# Replacements in an antibody Fv against a DUF7716 domain-containing protein

The target was a DUF7716 domain-containing protein from Gammaproteobacteria.

Target sequence: MRLESNLENVMSEIDSFEWNLYAYIYPDNSICMSSLILIIDDAEEERGDDDEPIYPVAKGYKSFLSVADLQSIKSNLLEQKPDYSQNELLSAVMHYYENDAFILINS

Starting Fv, numbered sequentially along each chain: VH: QVQLQESGPGLVKPSETLSLTCTVSGFSDSYYSDHWVRQAPGKGLEWLGVILHDGETSYNTPFTSRLTISVDTSKNQFSLKLSSVTAADTAVYYCARKELGKEIHWGQGTLVTVSS VL: EIVLTQSPDFQSVTPKEKVTITCRASQSIYNKLHWYQQKPDQSPKLLIKHASTLVSGIPSRFSGSGSGTDFTLTINSLEAEDAATYYCQQSGYYEFTFGQGTKLEIK

Every structure and effect reported here came from computational prediction of the complex, and none was measured.

## VH Leu52Asn

The binder with VH Leu52Asn was predicted to be a weaker hit than the starting Fv, which remained the working design. Leu52, in CDR-H2, had rested against target Asn99. Asparagine offered a polar amide of similar size, but the mutant could not be placed reliably on the target. A nonpolar surface probably suited this spot better, even though the neighbouring target residue was polar.

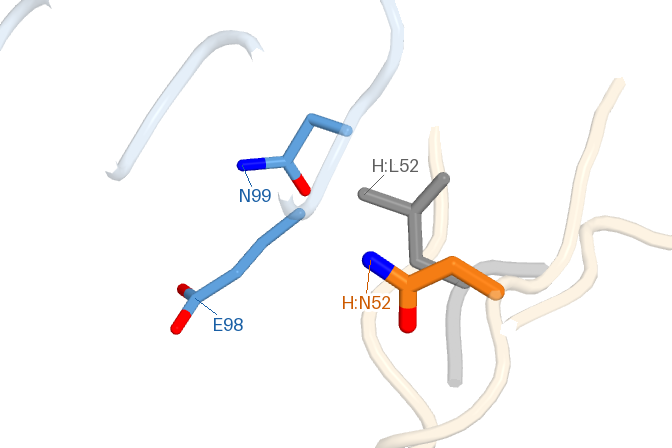
VH Leu52Asn laid onto the earlier pose beside target Glu98 and Asn99, with the old side chain gray, the new one orange and target residues blue. In every panel, a dashed line is a polar contact in that particular model; the text goes by what most predictions agree on, which may be fewer bonds.

## VL Tyr93Asp

In the VL Tyr93Asp mutant, modelled binding was far weaker than in the working design. Tyr93, in CDR-L3, had hydrogen-bonded to target Asn76 while lying against target Phe102 and Leu104. No dependable bound arrangement emerged with aspartate. Its short, charged side chain likely could neither cover those hydrophobic loop residues nor reach the hydrogen-bond partner, and tyrosine stayed.

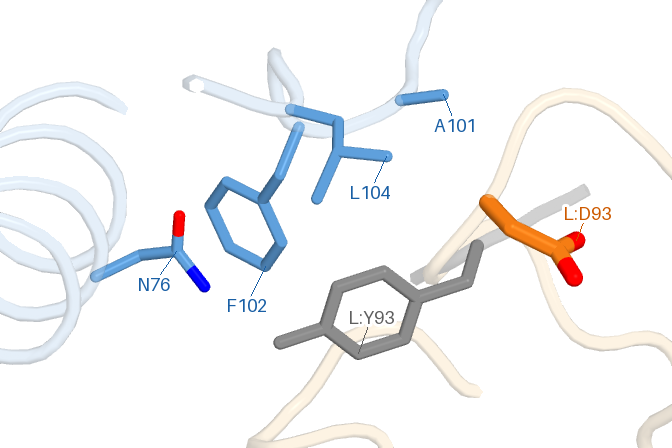
VL Tyr93Asp with target Asn76, Ala101, Phe102 and Leu104.

## VH Leu52Trp

The prediction for VH Leu52Trp suggested much poorer binding than the working design, so leucine was kept. Tryptophan retained hydrophobic character beside target Asn99 but brought a large, rigid double ring, and the position of the Fv became uncertain. Together with the asparagine result, this implied that both size and polarity mattered here.

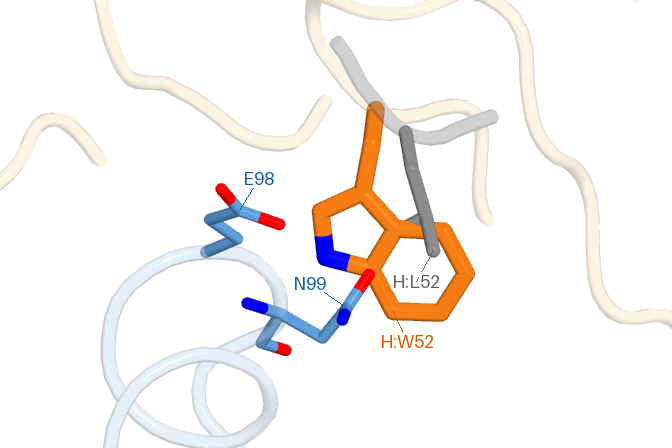
VH Leu52Trp laid onto the earlier pose, near target Glu98 and Asn99.

## VH Leu100Tyr

Against the working design, the VH Leu100Tyr mutant won on predicted affinity. Leu100, in CDR-H3, had leaned on target Tyr97. The tyrosine instead lay against target Leu65 and Asp69, forming hydrogen bonds to Asp69 and to the backbone of target Ser66. A side chain able to combine packing with polar contacts plausibly accounted for the gain. This mutant became the working design.

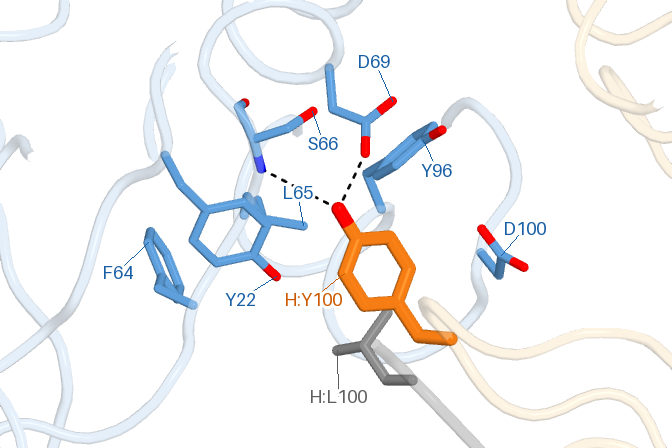
VH Leu100Tyr among target residues including Leu65, Ser66 and Asp69.

## VL Tyr93Asn

The takeaway for VL Tyr93Asn was that computed binding deteriorated sharply from the working design, and the replacement was dropped. Where tyrosine had joined target Asn76, Phe102 and Leu104, asparagine gave no trustworthy complex. Because this side chain was neutral, charge alone seemed unlikely to explain the earlier aspartate result. Both replacements had given up the ring and its reach.

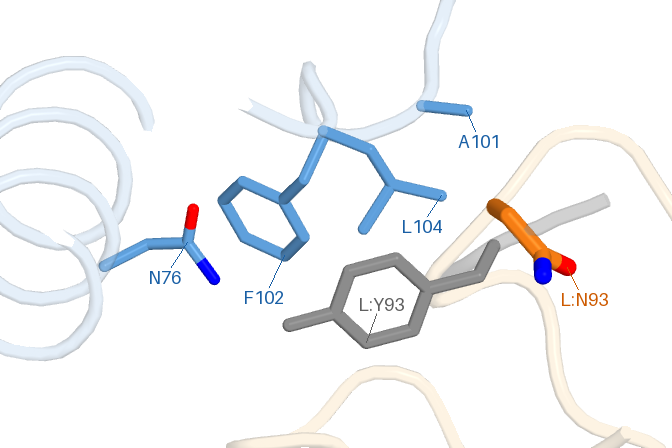
VL Tyr93Asn laid onto the earlier pose, with target Asn76, Ala101, Phe102 and Leu104.

## VH Tyr31Phe

For VH Tyr31Phe, the predicted binding call was about unchanged relative to the working design. In CDR-H1, phenylalanine sat against target Tyr97 and Glu98 just as tyrosine had, so the hydroxyl appeared dispensable in this design. Elsewhere, VH Tyr100 gained a hydrogen bond to the backbone of target Phe64, while VH Lys98 lost its salt bridge to target Asp100 and VL Lys32 lost its packing against target Phe102. With no clear benefit, the replacement was not carried forward.

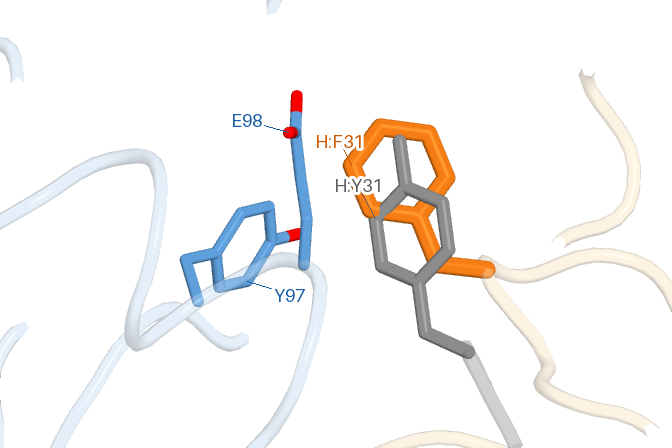
VH Tyr31Phe beside target Tyr97 and Glu98.

## VH Leu52Phe

The binder with VH Leu52Phe was a far weaker predicted hit than the working design and was set aside. Leucine's contact with target Asn99 gave way to a complex too uncertain to interpret. Phenylalanine was smaller than tryptophan, yet it too fared badly, suggesting that this space accepted a branched aliphatic side chain more readily than a flat ring.

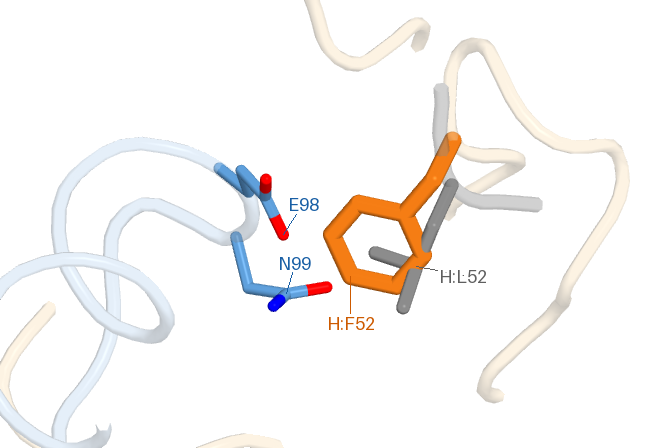
VH Leu52Phe beside target Glu98 and Asn99.

## VL Tyr93Leu

In the VL Tyr93Leu mutant, the computed hold on the target was much weaker than in the working design. Leucine could in principle have supplied a nonpolar surface for target Phe102 and Leu104, though it had no group to replace the hydrogen bond to target Asn76. The Fv found no convincing placement. Hydrophobicity alone seemed insufficient, and Tyr93 was retained.

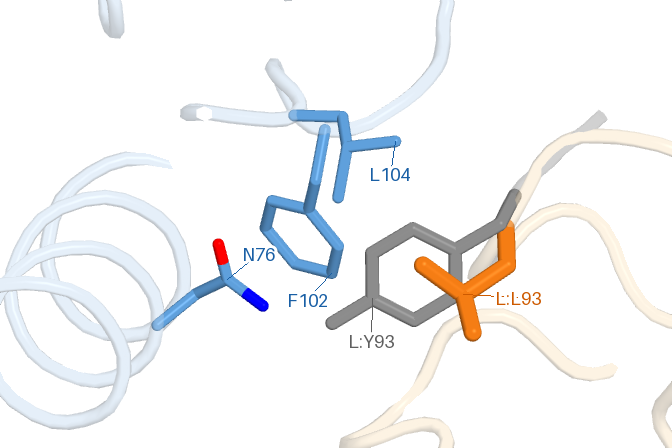
VL Tyr93Leu with target Asn76, Phe102 and Leu104.

## VL Tyr93Met

Modelling VL Tyr93Met suggested far poorer binding, which left the working design as it was. Methionine was longer and more flexible than leucine, but it also yielded no reliable binding geometry. That flexibility apparently could not stand in for a flat ring against target Phe102 and Leu104 and a hydroxyl within reach of target Asn76.

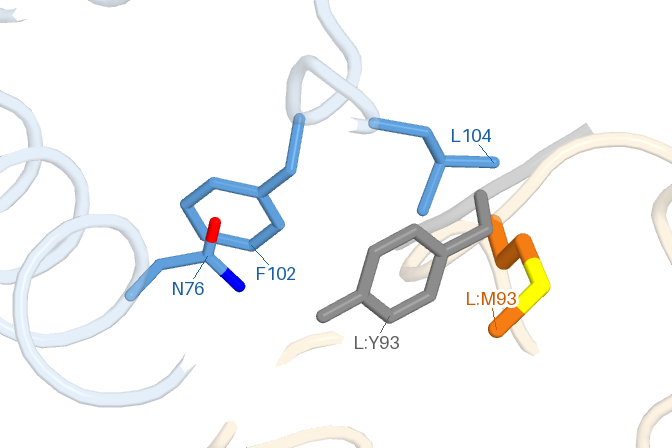
VL Tyr93Met laid onto the earlier pose, with target Asn76, Phe102 and Leu104.

## VL Tyr93Ile

Against the working design, the VL Tyr93Ile mutant lost heavily on predicted affinity and was discarded. Its contacts could not be assigned with confidence. Isoleucine branched close to the backbone, which probably left its bulk poorly placed to span target Asn76, Phe102 and Leu104 as tyrosine had.

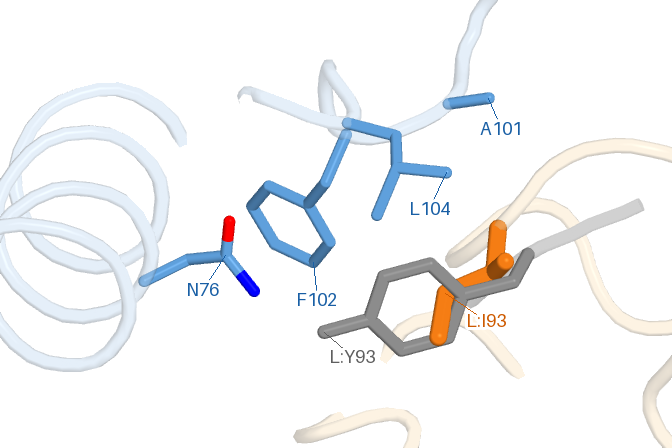
VL Tyr93Ile near target Asn76, Ala101, Phe102 and Leu104.

## VL Tyr93Thr

The takeaway for VL Tyr93Thr was a steep fall in expected binding from the working design, so tyrosine again stayed. Threonine preserved a hydroxyl but held it much nearer the backbone, and the complex was left unresolved. The side chain was likely too short to reach target Asn76 and too small to cover target Phe102 and Leu104.

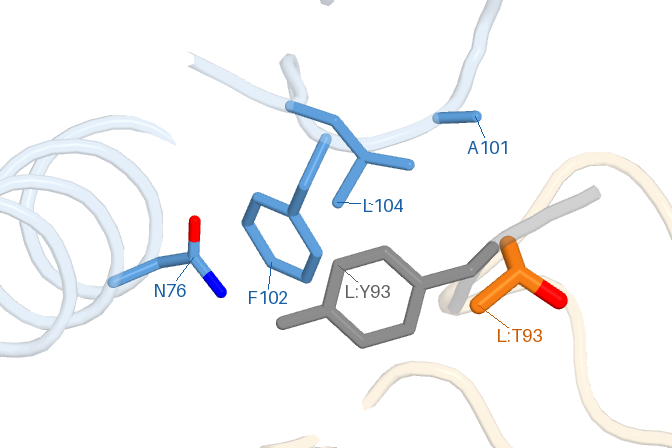
VL Tyr93Thr near target Asn76, Ala101, Phe102 and Leu104.

## VL Lys32Thr

For VL Lys32Thr, the call was weakened predicted binding relative to the working design. Lys32, in CDR-L1, had hydrogen-bonded to target Tyr96 and lain against both that residue and target Phe102. Threonine produced no well-defined complex. Lysine's long hydrocarbon stem and charged tip probably served this aromatic patch in a way a short side chain could not, and it was kept.

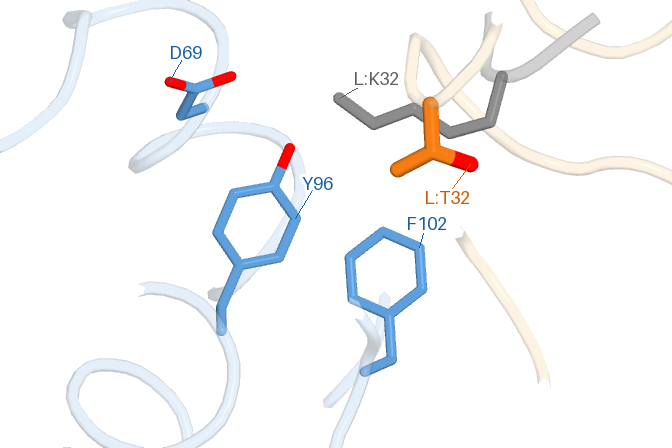
VL Lys32Thr with target Asp69, Tyr96 and Phe102.

## VH Tyr100Gly

The binder with VH Tyr100Gly was predicted to be a far stronger hit than the working design. Tyrosine's contacts with target Leu65, Ser66 and Asp69 disappeared, and the glycine backbone hydrogen-bonded to target Tyr97. Further hydrogen bonds formed from VH Tyr31 to the backbone of target Ile31, from VH Ser33 to the backbone of target Glu98, and from VH His53 to that same glutamate. VH Lys98 lost its salt bridge to target Asp100.

Removing the side chain may have given CDR-H3 the room or flexibility to let the neighbouring loops settle against the target. On that reading, tyrosine had made better use of its bulk than leucine, but both had hindered a closer fit. The glycine mutant became the working design.

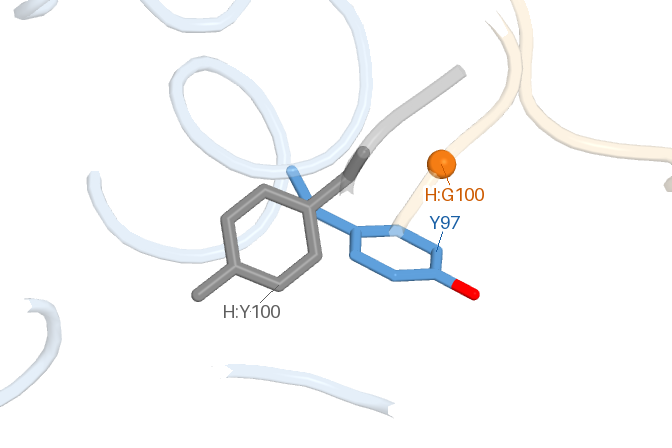
VH Tyr100Gly beside target Tyr97, with the old binder laid onto the new pose.

## VL His34Asn

In the VL His34Asn mutant, modelled binding was stronger than in the working design. His34, in CDR-L1, had only grazed target Asp100, and asparagine made no persistent target contact, so the benefit appeared indirect. Nearby VL Lys32 exchanged its salt bridge with target Asp69 for one with target Asp100 and gained a hydrogen bond to the latter's backbone. The smaller neighbour may have allowed this rearrangement. Asn34 was carried into the working design alongside VH Gly100.

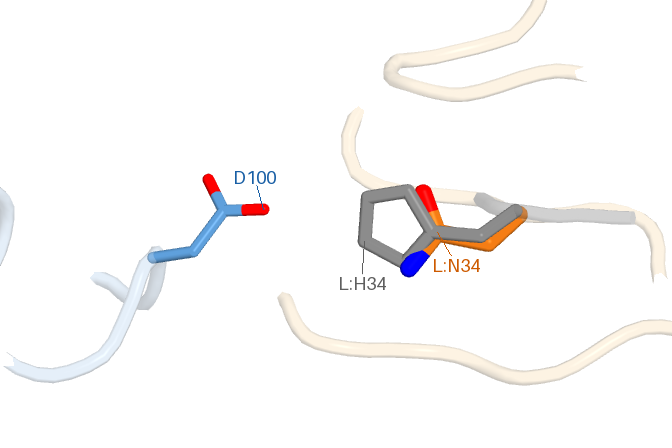
VL His34Asn near target Asp100.

## VL Lys32Asn

The prediction for VL Lys32Asn suggested much poorer binding than the working design. Asparagine kept the hydrogen bond to target Tyr96 and the packing against target Tyr96 and Phe102, but lost lysine's salt bridge, backbone hydrogen bond and packing with target Asp100.

VL Ser91 came to rest against that aspartate. Meanwhile, hydrogen bonds from VH Tyr31 to the target Ile31 backbone and from VL Tyr30 to target Asn76 disappeared, as did the packing of VL Tyr94 against target His95. As with threonine, the result pointed to a need for length and positive charge, and lysine stayed.

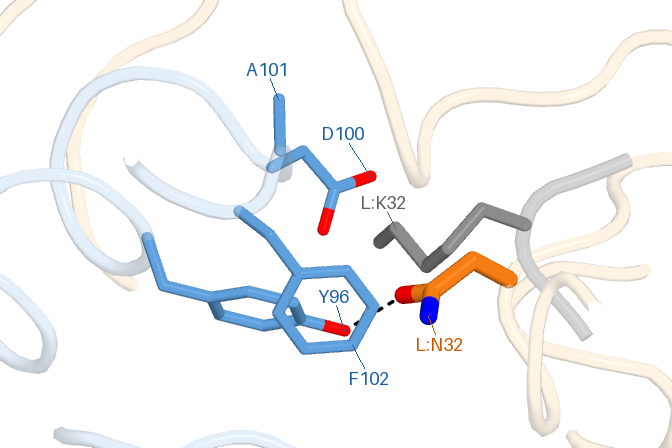
VL Lys32Asn with target Tyr96, Asp100, Ala101 and Phe102.

## VH Gly101Arg

Against the working design, the VH Gly101Arg mutant lost by a wide margin on predicted affinity. Gly101, in CDR-H3, had lightly brushed target Tyr22, Ser63, Phe64 and Tyr97. Arginine formed a salt bridge with target Asp100, and the Fv shifted. Salt bridges returned between VH Lys98 and target Asp100 and between VL Lys32 and target Asp69, while VL Tyr30 met target Ser75.

However, VH Asp29 lost its salt bridge to target Lys62, and VH Tyr31 lost both its hydrogen bond and its packing with target Ile31. Accommodating arginine probably pulled CDR-H1 away, at a cost the new charge pairs did not repay. Glycine was retained.

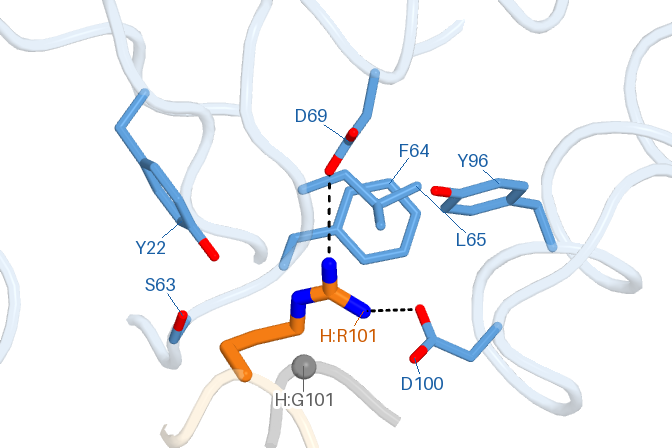
VH Gly101Arg among target residues including Tyr22, Ser63, Phe64 and Asp100.

## The final design and what the target favored

The best design overall carried VH Leu100Gly and VL His34Asn relative to the start. It was predicted to bind far better than the starting Fv, with a confidently modelled interface.

Final Fv: VH: QVQLQESGPGLVKPSETLSLTCTVSGFSDSYYSDHWVRQAPGKGLEWLGVILHDGETSYNTPFTSRLTISVDTSKNQFSLKLSSVTAADTAVYYCARKEGGKEIHWGQGTLVTVSS VL: EIVLTQSPDFQSVTPKEKVTITCRASQSIYNKLNWYQQKPDQSPKLLIKHASTLVSGIPSRFSGSGSGTDFTLTINSLEAEDAATYYCQQSGYYEFTFGQGTKLEIK

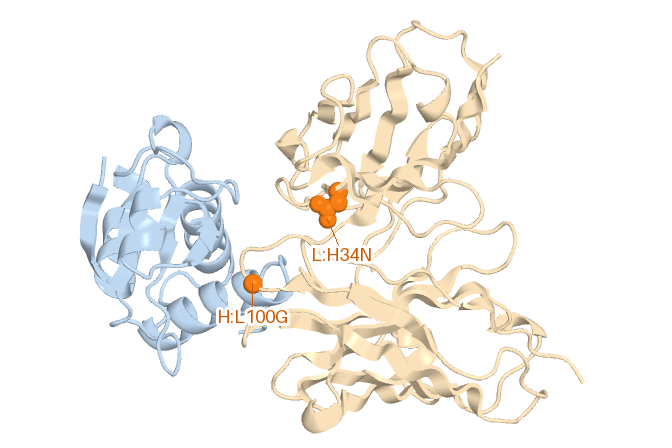
The whole final complex, with the target pale blue, the binder pale orange, and the changed residues VH Gly100 and VL Asn34 as orange spheres.

The predictions favored a binder that gripped the target from the helix bearing Met94 to Asn99 through the following loop to Leu104. In VL, they favored tyrosine at 93, pairing a ring against target Phe102 and Leu104 with a hydrogen bond to target Asn76. Every polar or aliphatic substitute tried was far worse, although other aromatics went untested. They also favored a long, positive lysine at VL 32 for target Tyr96 and Asp100, with asparagine preferred over histidine at VL 34. Supporting contacts, never varied, included hydrogen bonds from VL Tyr30 to target Asn76 and Glu79, from VL Tyr94 to target Asn99, and between the backbones of VL Gly92 and target Phe102.

In VH, the predictions favored leucine at 52 against target Asn99 over an amide or an aromatic ring. Either tyrosine or phenylalanine served at VH 31 when compared, though tyrosine later gained a hydrogen bond to the target Ile31 backbone. Glycine was favored at both VH 100 and VH 101, apparently letting CDR-H1 and CDR-H2 engage target Ile31, Lys62 and Glu98. Bulky side chains at those two positions were best avoided, even when they made attractive contacts of their own.